The target was the dihydrolipoyllysine-residue acetyltransferase component of the pyruvate dehydrogenase complex from Betaproteobacteria, possibly a single domain of it: MMSEIVEVKLPKTPPCWDTCGNCATDELTVAEVLVSPGQEVKHGDALMVLETNKVGLEIPSPESGTVLEVLVQDGDLLDPEQVIVRIEVQ

The starting binder was an antibody Fv: VH: EVQLQQSGAELVKPGASVKLSCTASGFIFIQLHIHWVKQRPEKGLEWIGRILIFYDQTKYDPKFQDKATITADTSSNTAYLQLSSLTSEDTAVYYCAGQYKPNILYWGQGTTLTVSS VL: DIQMTQSPASLSASVGETVTITCRASGNIDNDLAWYQQKQGKSPQLLVYNADNLADGVPSRFSGSGSGTQYSLKINSLQPEDFGSYYCQHYDISPWTFGGGTKLEIK

Computed backbone of the complex, before any changes:
């Protein structure tokens, strides 16, 4: 049994960020961080809400595990491939 | 309301490949996780794998690792299951299921695949 | 990989009876367990999630229970529409395996 640290990253190229297939390269900012270090999360739990100039998007956890680090805070401007959370997966 | 519409029945020959589709509506596609499930006649359900659309990340049951490829196209709100090197063991109904949050799963109507000479 | 052992494989019962179906996981799944109903020719439908939470629209005669490695689905006062197949599934660690299913038939 080995634990693993998973880095939660933003995609390299933005997917279509909702509604009408709008794939604009809008700036992404953190609207709200929803988790803290030490917190248990399940696959699919919202880690944070990101905001474009049009919509808020919940960012789901890719794994179940324990949040080790939260590398961003409310209001931060985010870049592609930026690591935003580290999760320990058993 | 969340709806998953799957492609129609397929009849294919052994050795071929097939690509089944699952189109989602009623929600933000990139926040959905799509699972694929196999059900052979008079058999139970078998989980094939899933795609986390936001991350474009897949996981598979090891039994299907060399058989199945799961992809998604966010511009068309469609997920795909490609099955390769088809044999009679691949004859089954294939379901897509959309996961919204960790505890909710919506099912498509299923696609019947028949592999026959 | 966590294996799910579901029992019984088949069950005959009369309308009005109470039945219980069980699933045993080969390792702790921390209540990450769902129950599905599948009527013949139809897609599965979620009944219970997180071991004991009823999905929206599911009649209260259904209940789930259990923890750790032992889980049960109970159907009180069976109705004609309850006959069909039932599956448990865990969603803890990948792969998310199903139990072998229980076919519930009218006696």
């Amino acid at each position: 049994m080995m634990s693993e640290i998973v880095e939660v990253k933003l995609p390299k190229t933005p997917p279509c960020w909702d509604t009408c297939g709008n794939c604009a390269t809008d700036e992404l900012t953190v609207a709200e961080v929803l988790v803290s270090p030490g917190q248990e999360v399940k696959h699919g739990d919202a880690l944070m809400v990101l905001e474009t100039n049009k919509v808020g998007l919940e960012i789901p956890s890719p794994e179940s595990g324990t949040v080790l680090e939260v590398l961003v805070q409310d209001g931060d401007l985010l870049d592609p491939e930026q690591v935003i959370v580290r999760i320990e997966v058993q | 309301e969340v709806q998953l519409q799957q492609s129609g029945a397929e009849l294919v020959k052994p050795g071929a490949s097939v690509k089944l589709s699952c189109t989602a509506s009623g929600f933000i596609f990139i926040q959905l996780h799509i699972h694929w499930v196999k059900q052979r006649p008079e058999k139970g359900l078998e989980w094939i794998g899933r795609i986390l659309i936001f991350y474009d990340q897949t996981k598979y049951d090891p039994k299907f690792q060399d058989k199945a490829t799961i992809t998604a196209d966010t511009s068309s709100n469609t997920a795909y299951l490609q099955l390769s090197s088809l044999t009679s063991e691949d004859t089954a109904v294939y379901y897509c299921a959309g996961q919204y949050k960790p505890n909710i799963l919506y099912w498509g109507q299923g696609t019947t695949l028949t592999v026959s000479s | 990989d966590i294996q799910m052992t579901q029992s019984p494989a088949s069950l005959s019962a009369s309308v009005g009876e109470t039945v219980t179906i069980t699933c045993r996981a080969s390792g702790n799944i921390d209540n990450d367990l769902a129950w599905y109903q599948q009527k013949q020719g139809k897609s599965p439908q979620l009944l219970v999630y997180n071991a004991d939470n009823l999905a929206d629209g599911v009649p209260s005669r259904f209940s789930g229970s259990g923890s750790g490695t032992q889980y049960s689905l109970k159907i009180n006062s069976l109705q004609p529409e309850d006959f069909g197949s039932y599956y448990c599934q865990h969603y803890d660690i990948s792969p998310w395996t199903f139990g072998g299913g229980t076919k519930l038939e009218i006696k």

The site combined target strand residues (V8, K9 and G56 to P60), helical residues (P15, C16 and T19) and loop residues including P11, K42, H43, V55 and P62. Numbering is sequential along each chain and follows no antibody scheme. All structures and binding effects described here were computed, not measured. Each step tested a substitution on the best design so far, called the incumbent.

## Step 1: heavy-chain R50K

Heavy-chain R50K, in CDR-H2, came out behind the starting design in the prediction. The arginine had lain against target H43 and hydrogen-bonded to it, whereas the lysine variant could not be placed reliably. Lysine keeps the charge, so arginine's reach or flat guanidinium group probably mattered.

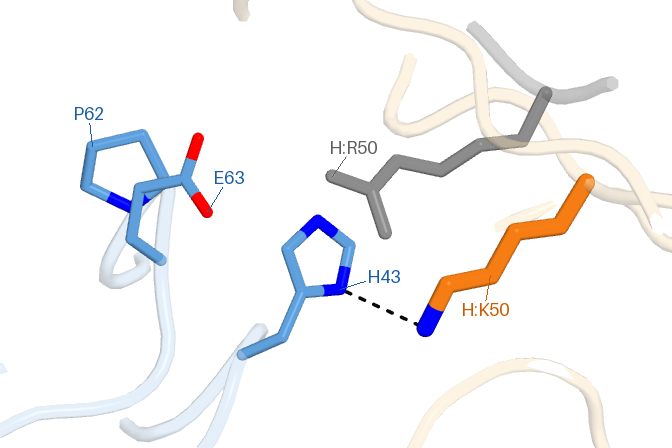
Heavy-chain R50K near target H43, P62 and E63, with the old side chain gray, the new one orange and target residues blue. The close-ups each come from a single predicted structure, whose polar contacts are dashed; a bond that most other predictions lack is treated as absent in the text.

## Step 2: heavy-chain I30G

Heavy-chain I30G, in CDR-H1, gave a poorer predicted binder. Isoleucine had rested on target P15 and W17; with glycine, no dependable binding geometry emerged. Removing the side chain may have both sacrificed nonpolar contact and loosened the loop.

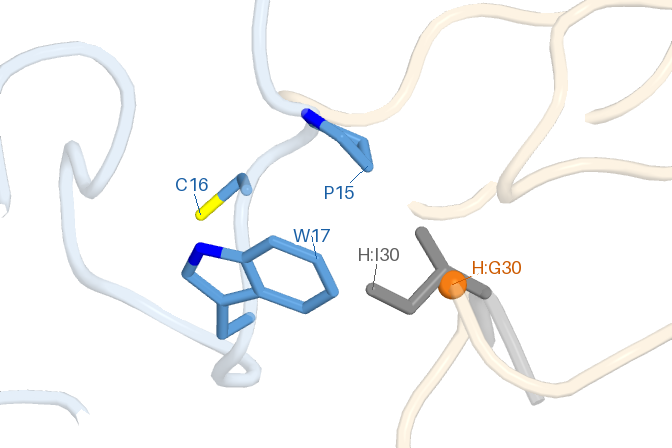
Heavy-chain I30G beside target P15, C16 and W17.

## Step 3: heavy-chain I28Q

Heavy-chain I28Q, in CDR-H1, came out ahead in the prediction and became the incumbent. Isoleucine had only grazed target D18, and glutamine just brushed target V55 and L57. Elsewhere, heavy-chain Q31 gained packing against target E58, while light-chain D30 lost its salt bridge to target K42. A polar residue may suit this peripheral position, but such faint contacts did not clearly explain the gain.

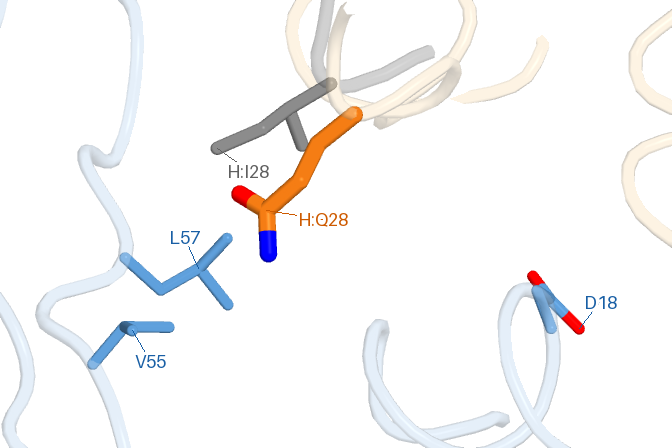
Heavy-chain I28Q with target D18, V55 and L57.

## Step 4: heavy-chain P102Q

Heavy-chain P102Q, in CDR-H3, was expected to help and was carried forward with I28Q. Proline had made no consistent contact, whereas glutamine settled against target K42. Heavy-chain H33 also gained contact with target P60. The longer side chain and freer backbone plausibly let the loop meet the target.

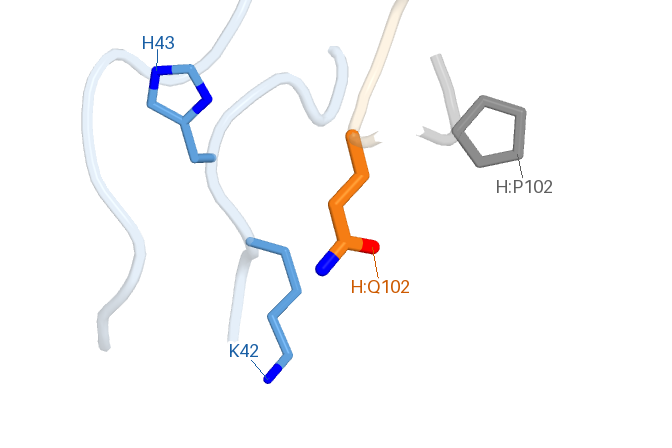
Heavy-chain P102Q near target K42 and H43, with the old binder superimposed on the new pose.

## Step 5: heavy-chain F54P

Heavy-chain F54P, in CDR-H2, fell far behind the incumbent in the prediction. Phenylalanine had covered a nonpolar patch formed by target P11, I59 and P60, and the variant's placement was uncertain. Proline probably could not span that patch and may also have distorted the loop.

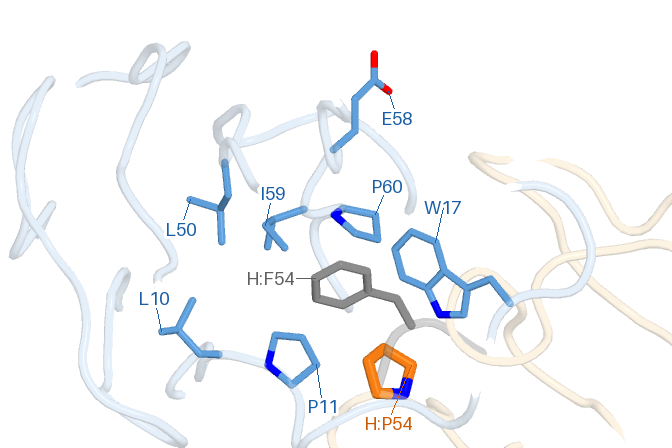
Heavy-chain F54P among target P11, W17, I59 and P60.

## Step 6: heavy-chain I30F

Heavy-chain I30F was expected to hurt. The incumbent's isoleucine touched target W17, but phenylalanine met target P15 and L57 instead, and heavy-chain H33 lost contact with target P60. The ring seemed to preserve nonpolar contact at the cost of the neighbouring fit.

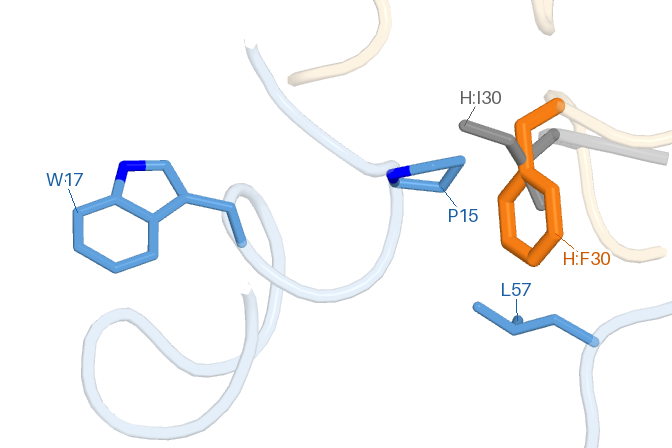
Heavy-chain I30F with target P15, W17 and L57.

## Step 7: heavy-chain Q31E

The prediction put heavy-chain Q31E, in CDR-H1, behind the incumbent. Glutamate kept the hydrogen bond to the backbone of target E58, but its packing shifted from that residue to target L57. Heavy-chain F54 lost contact with target P60, and heavy-chain Y100 lost its hydrogen bond to target E58. A negative charge was probably unwelcome beside the target's own glutamate.

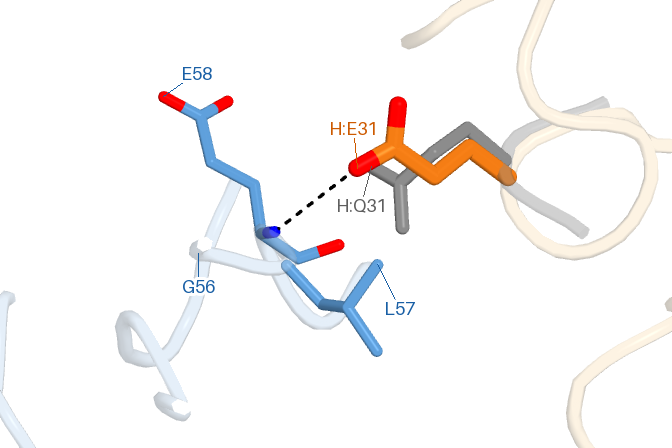
Heavy-chain Q31E alongside target G56, L57 and E58.

## Step 8: heavy-chain L52T

Heavy-chain L52T, in CDR-H2, made a much poorer predicted binder. Leucine's packing against target P62 gave way to a threonine hydrogen bond with target H43. Heavy-chain H33 also bonded to that histidine, and light-chain D92 gained a salt bridge to target K42. However, heavy-chain Y100 lost its bond to target E58, and heavy-chain Q102 left target K42. The new polar contacts apparently could not replace leucine's nonpolar bulk and the CDR-H3 contacts.

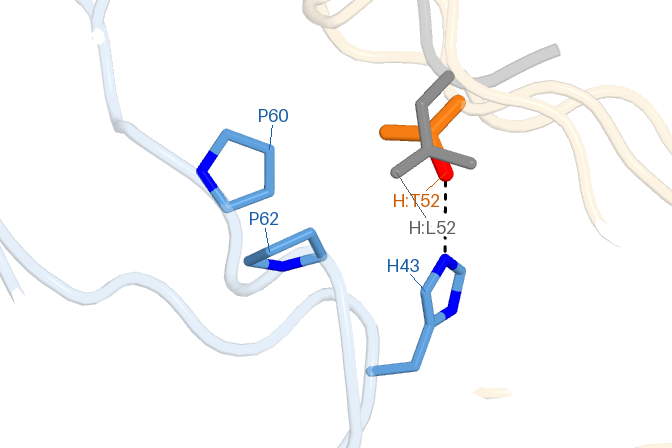
Heavy-chain L52T near target H43, P60 and P62.

## Step 9: light-chain D32S

Light-chain D32S, in CDR-L1, came out about level in the prediction and was not adopted. Aspartate's salt bridge to target K42 became a serine hydrogen bond, suggesting that a neutral polar partner could serve this lysine about as well.

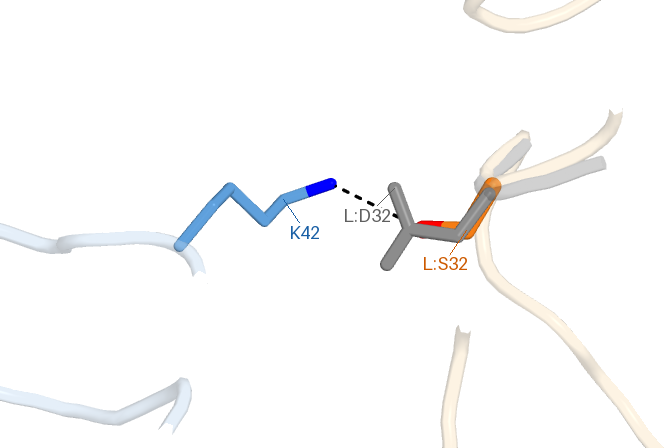
Light-chain D32S beside target K42.

## Step 10: heavy-chain I30L

With heavy-chain I30L, the design was a poorer predicted binder. The side chain's contact moved from target W17 to P15. Heavy-chain Q31 lost packing against target E58, and heavy-chain H33 and F54 both lost target P60. Leucine and isoleucine are the same size, so the position of the branch probably mattered.

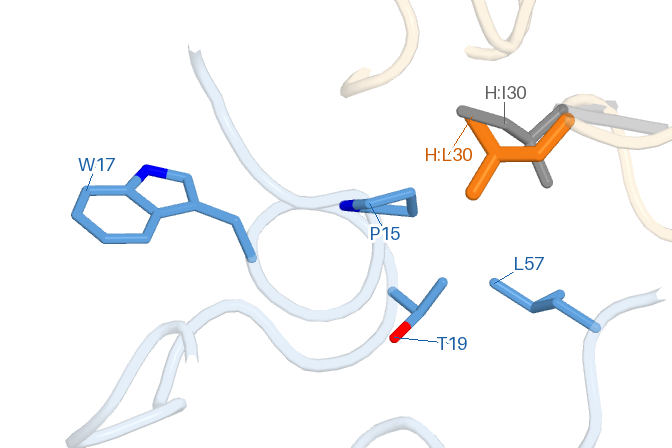
Heavy-chain I30L with target P15, W17, T19 and L57.

## Step 11: heavy-chain Y55R

Heavy-chain Y55R, in CDR-H2, was expected to hurt badly. Tyrosine had nestled against target V8, P60 and P62 while hydrogen-bonding to the P60 backbone. The arginine variant yielded no trustworthy pose, and its flexible, charged side chain was likely a poor match for this nonpolar surface.

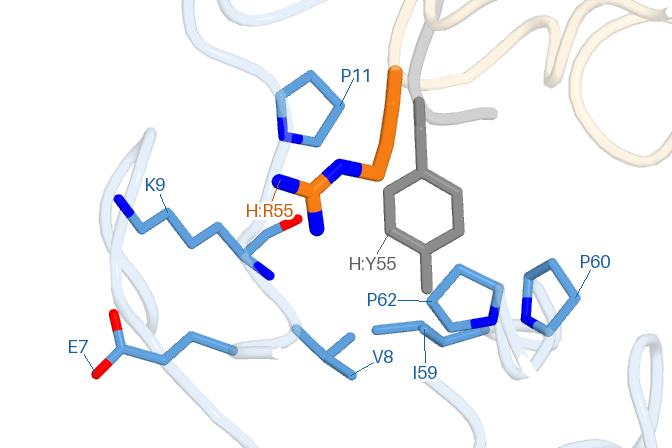
Heavy-chain Y55R superimposed on the earlier design's pose, near target V8, P60 and P62.

## Step 12: heavy-chain I30Y

Heavy-chain I30Y came out far behind in the prediction. Tyrosine kept isoleucine's contact with target W17 and added target L57. Yet heavy-chain Q31 lost both its packing and its backbone hydrogen bond at target E58, and heavy-chain F54 lost target P60. Touching the tryptophan was evidently not enough. Taken with the glycine, phenylalanine and leucine results, this suggested that isoleucine filled the space without displacing its neighbours.

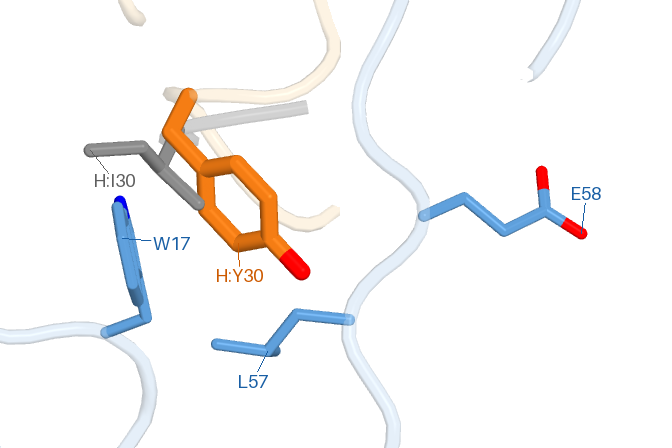
Heavy-chain I30Y near target W17, L57 and E58.

## Step 13: heavy-chain Y55F

Heavy-chain Y55F produced a poorer predicted binder. The ring still touched target V8 and P62 and exchanged target P60 for I59, but the hydrogen bond to the P60 backbone disappeared. Heavy-chain I30 reached target L57, and heavy-chain T74 bonded to the backbone of target C16. Against that, target E58 lost packing from heavy-chain Q31 and its bond to heavy-chain Y100, while heavy-chain F54 left target P60. Tyrosine's hydroxyl may have held the binder in register along the strand.

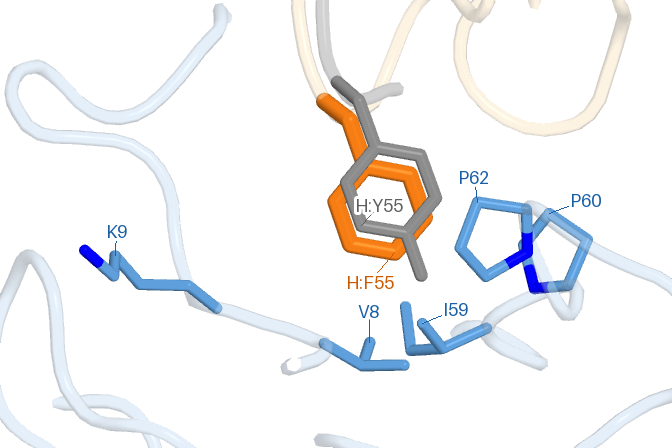
Heavy-chain Y55F with target V8, I59, P60 and P62.

## Step 14: heavy-chain H33E

Heavy-chain H33E, in CDR-H1, gave a better predicted binder and joined I28Q and P102Q in the incumbent. Histidine had leaned on target P60; glutamate instead packed against target H43 and hydrogen-bonded to it, while heavy-chain Q99 lost its own bond there. A carboxylate is a strong hydrogen-bond acceptor and may have been the better partner for the target's imidazole ring.

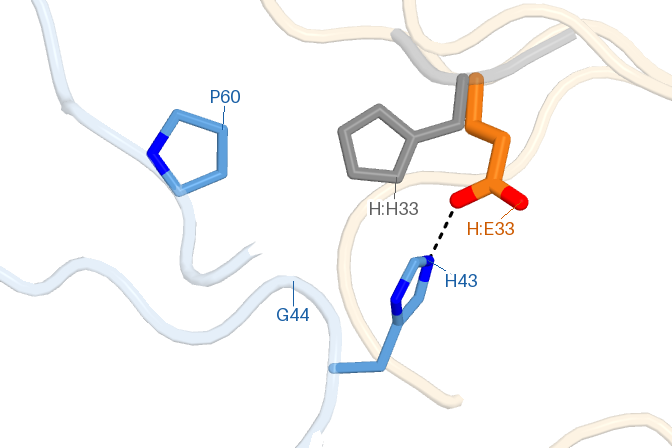
Heavy-chain H33E beside target H43, G44 and P60.

## Step 15: light-chain Y91I

Light-chain Y91I, in CDR-L3, left predicted binding about unchanged, so the incumbent stayed. Tyrosine had no persistent target contact, and isoleucine only skimmed target H43. Light-chain D30 regained its salt bridge to target K42 without evident net benefit.

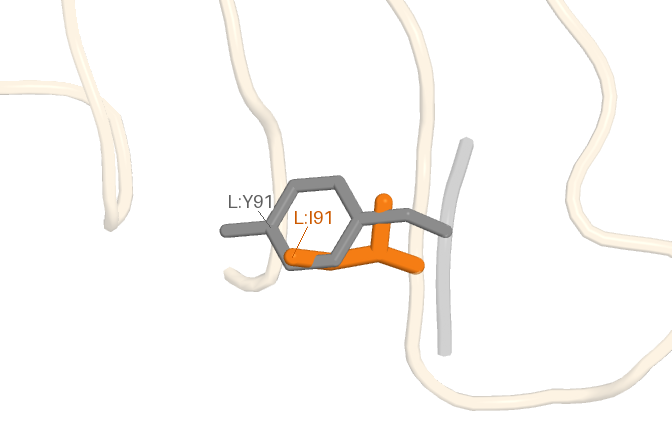
Light-chain Y91I, with no target residue close enough to be drawn.

## Step 16: heavy-chain F54I

In the prediction, heavy-chain F54I finished behind the incumbent. Phenylalanine had spanned target P11, L57, I59 and P60, of which isoleucine retained only L57 and P60. A new hydrogen bond from heavy-chain Q102 to target D45 did not compensate. As with proline, a smaller nonpolar residue seemed unable to replace the broad ring.

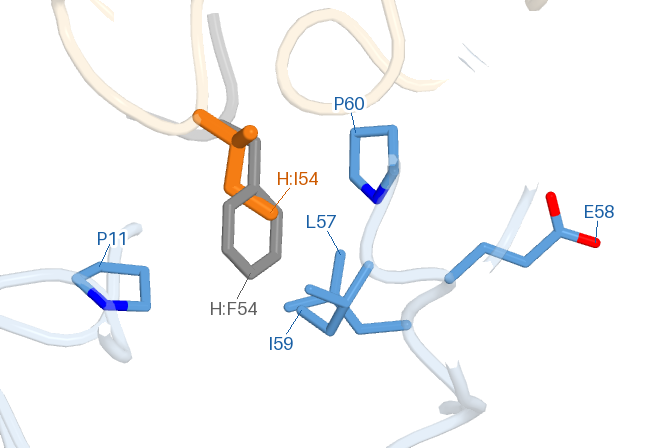
Heavy-chain F54I among target P11, L57, I59 and P60.

## Step 17: heavy-chain Y100R

Heavy-chain Y100R, in CDR-H3, was expected to hurt. Tyrosine had hydrogen-bonded to target E58, whereas arginine made no lasting target contact despite its complementary charge. The rigid ring probably positioned a hydrogen-bond donor better than the flexible chain did.

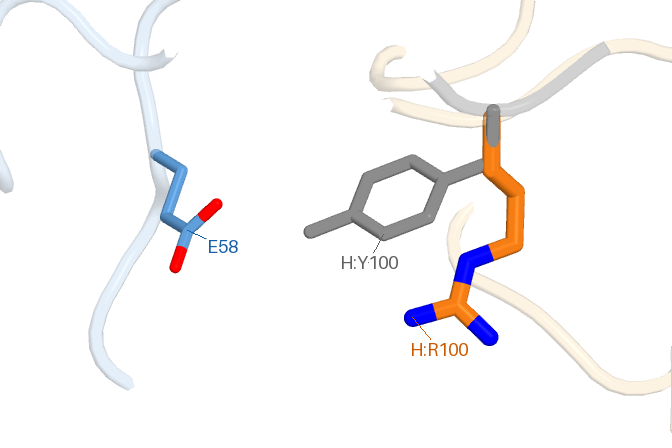
Heavy-chain Y100R with target E58.

## The resulting design

The best design carried heavy-chain I28Q+H33E+P102Q: VH: EVQLQQSGAELVKPGASVKLSCTASGFQFIQLEIHWVKQRPEKGLEWIGRILIFYDQTKYDPKFQDKATITADTSSNTAYLQLSSLTSEDTAVYYCAGQYKQNILYWGQGTTLTVSS VL: DIQMTQSPASLSASVGETVTITCRASGNIDNDLAWYQQKQGKSPQLLVYNADNLADGVPSRFSGSGSGTQYSLKINSLQPEDFGSYYCQHYDISPWTFGGGTKLEIK

It came out far ahead of the start in the prediction, although its interface was modelled with only moderate confidence.

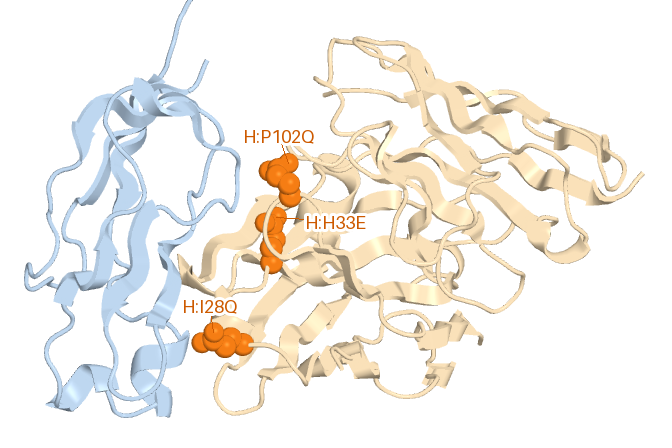
The whole final complex, with the target pale blue, the binder pale orange and heavy-chain I28Q+H33E+P102Q as orange spheres.

## What this target wanted

The predictions favored aromatic cover for the target's nonpolar surface: heavy-chain F54 across target P11, L57, I59 and P60, and heavy-chain Y55 against target P60 and P62, with a hydrogen bond to the P60 backbone. Target E58 was served by neutral heavy-chain Q31 at its backbone, a hydrogen bond from heavy-chain Y100 and a salt bridge from heavy-chain K101. That lysine was never varied, nor was heavy-chain framework T74, which touched target P15.

Around target H43, the predictions favored an acceptor at heavy-chain E33, nonpolar bulk at heavy-chain L52 and glutamine at heavy-chain 102, which bonded to the H43 backbone and lay against target K42. Light-chain 32 could meet that lysine with either aspartate or serine. At the periphery, heavy-chain 28 did better as glutamine. Heavy-chain I30 and R50 were not among the final model's main contacts, yet every replacement tried was expected to hurt.

The changes to avoid, by these predictions, were removing the CDR-H2 rings or the hydroxyl of heavy-chain Y55, reshaping heavy-chain I30, putting an acid beside target E58, and trading well-fitted packing for extra polar contacts.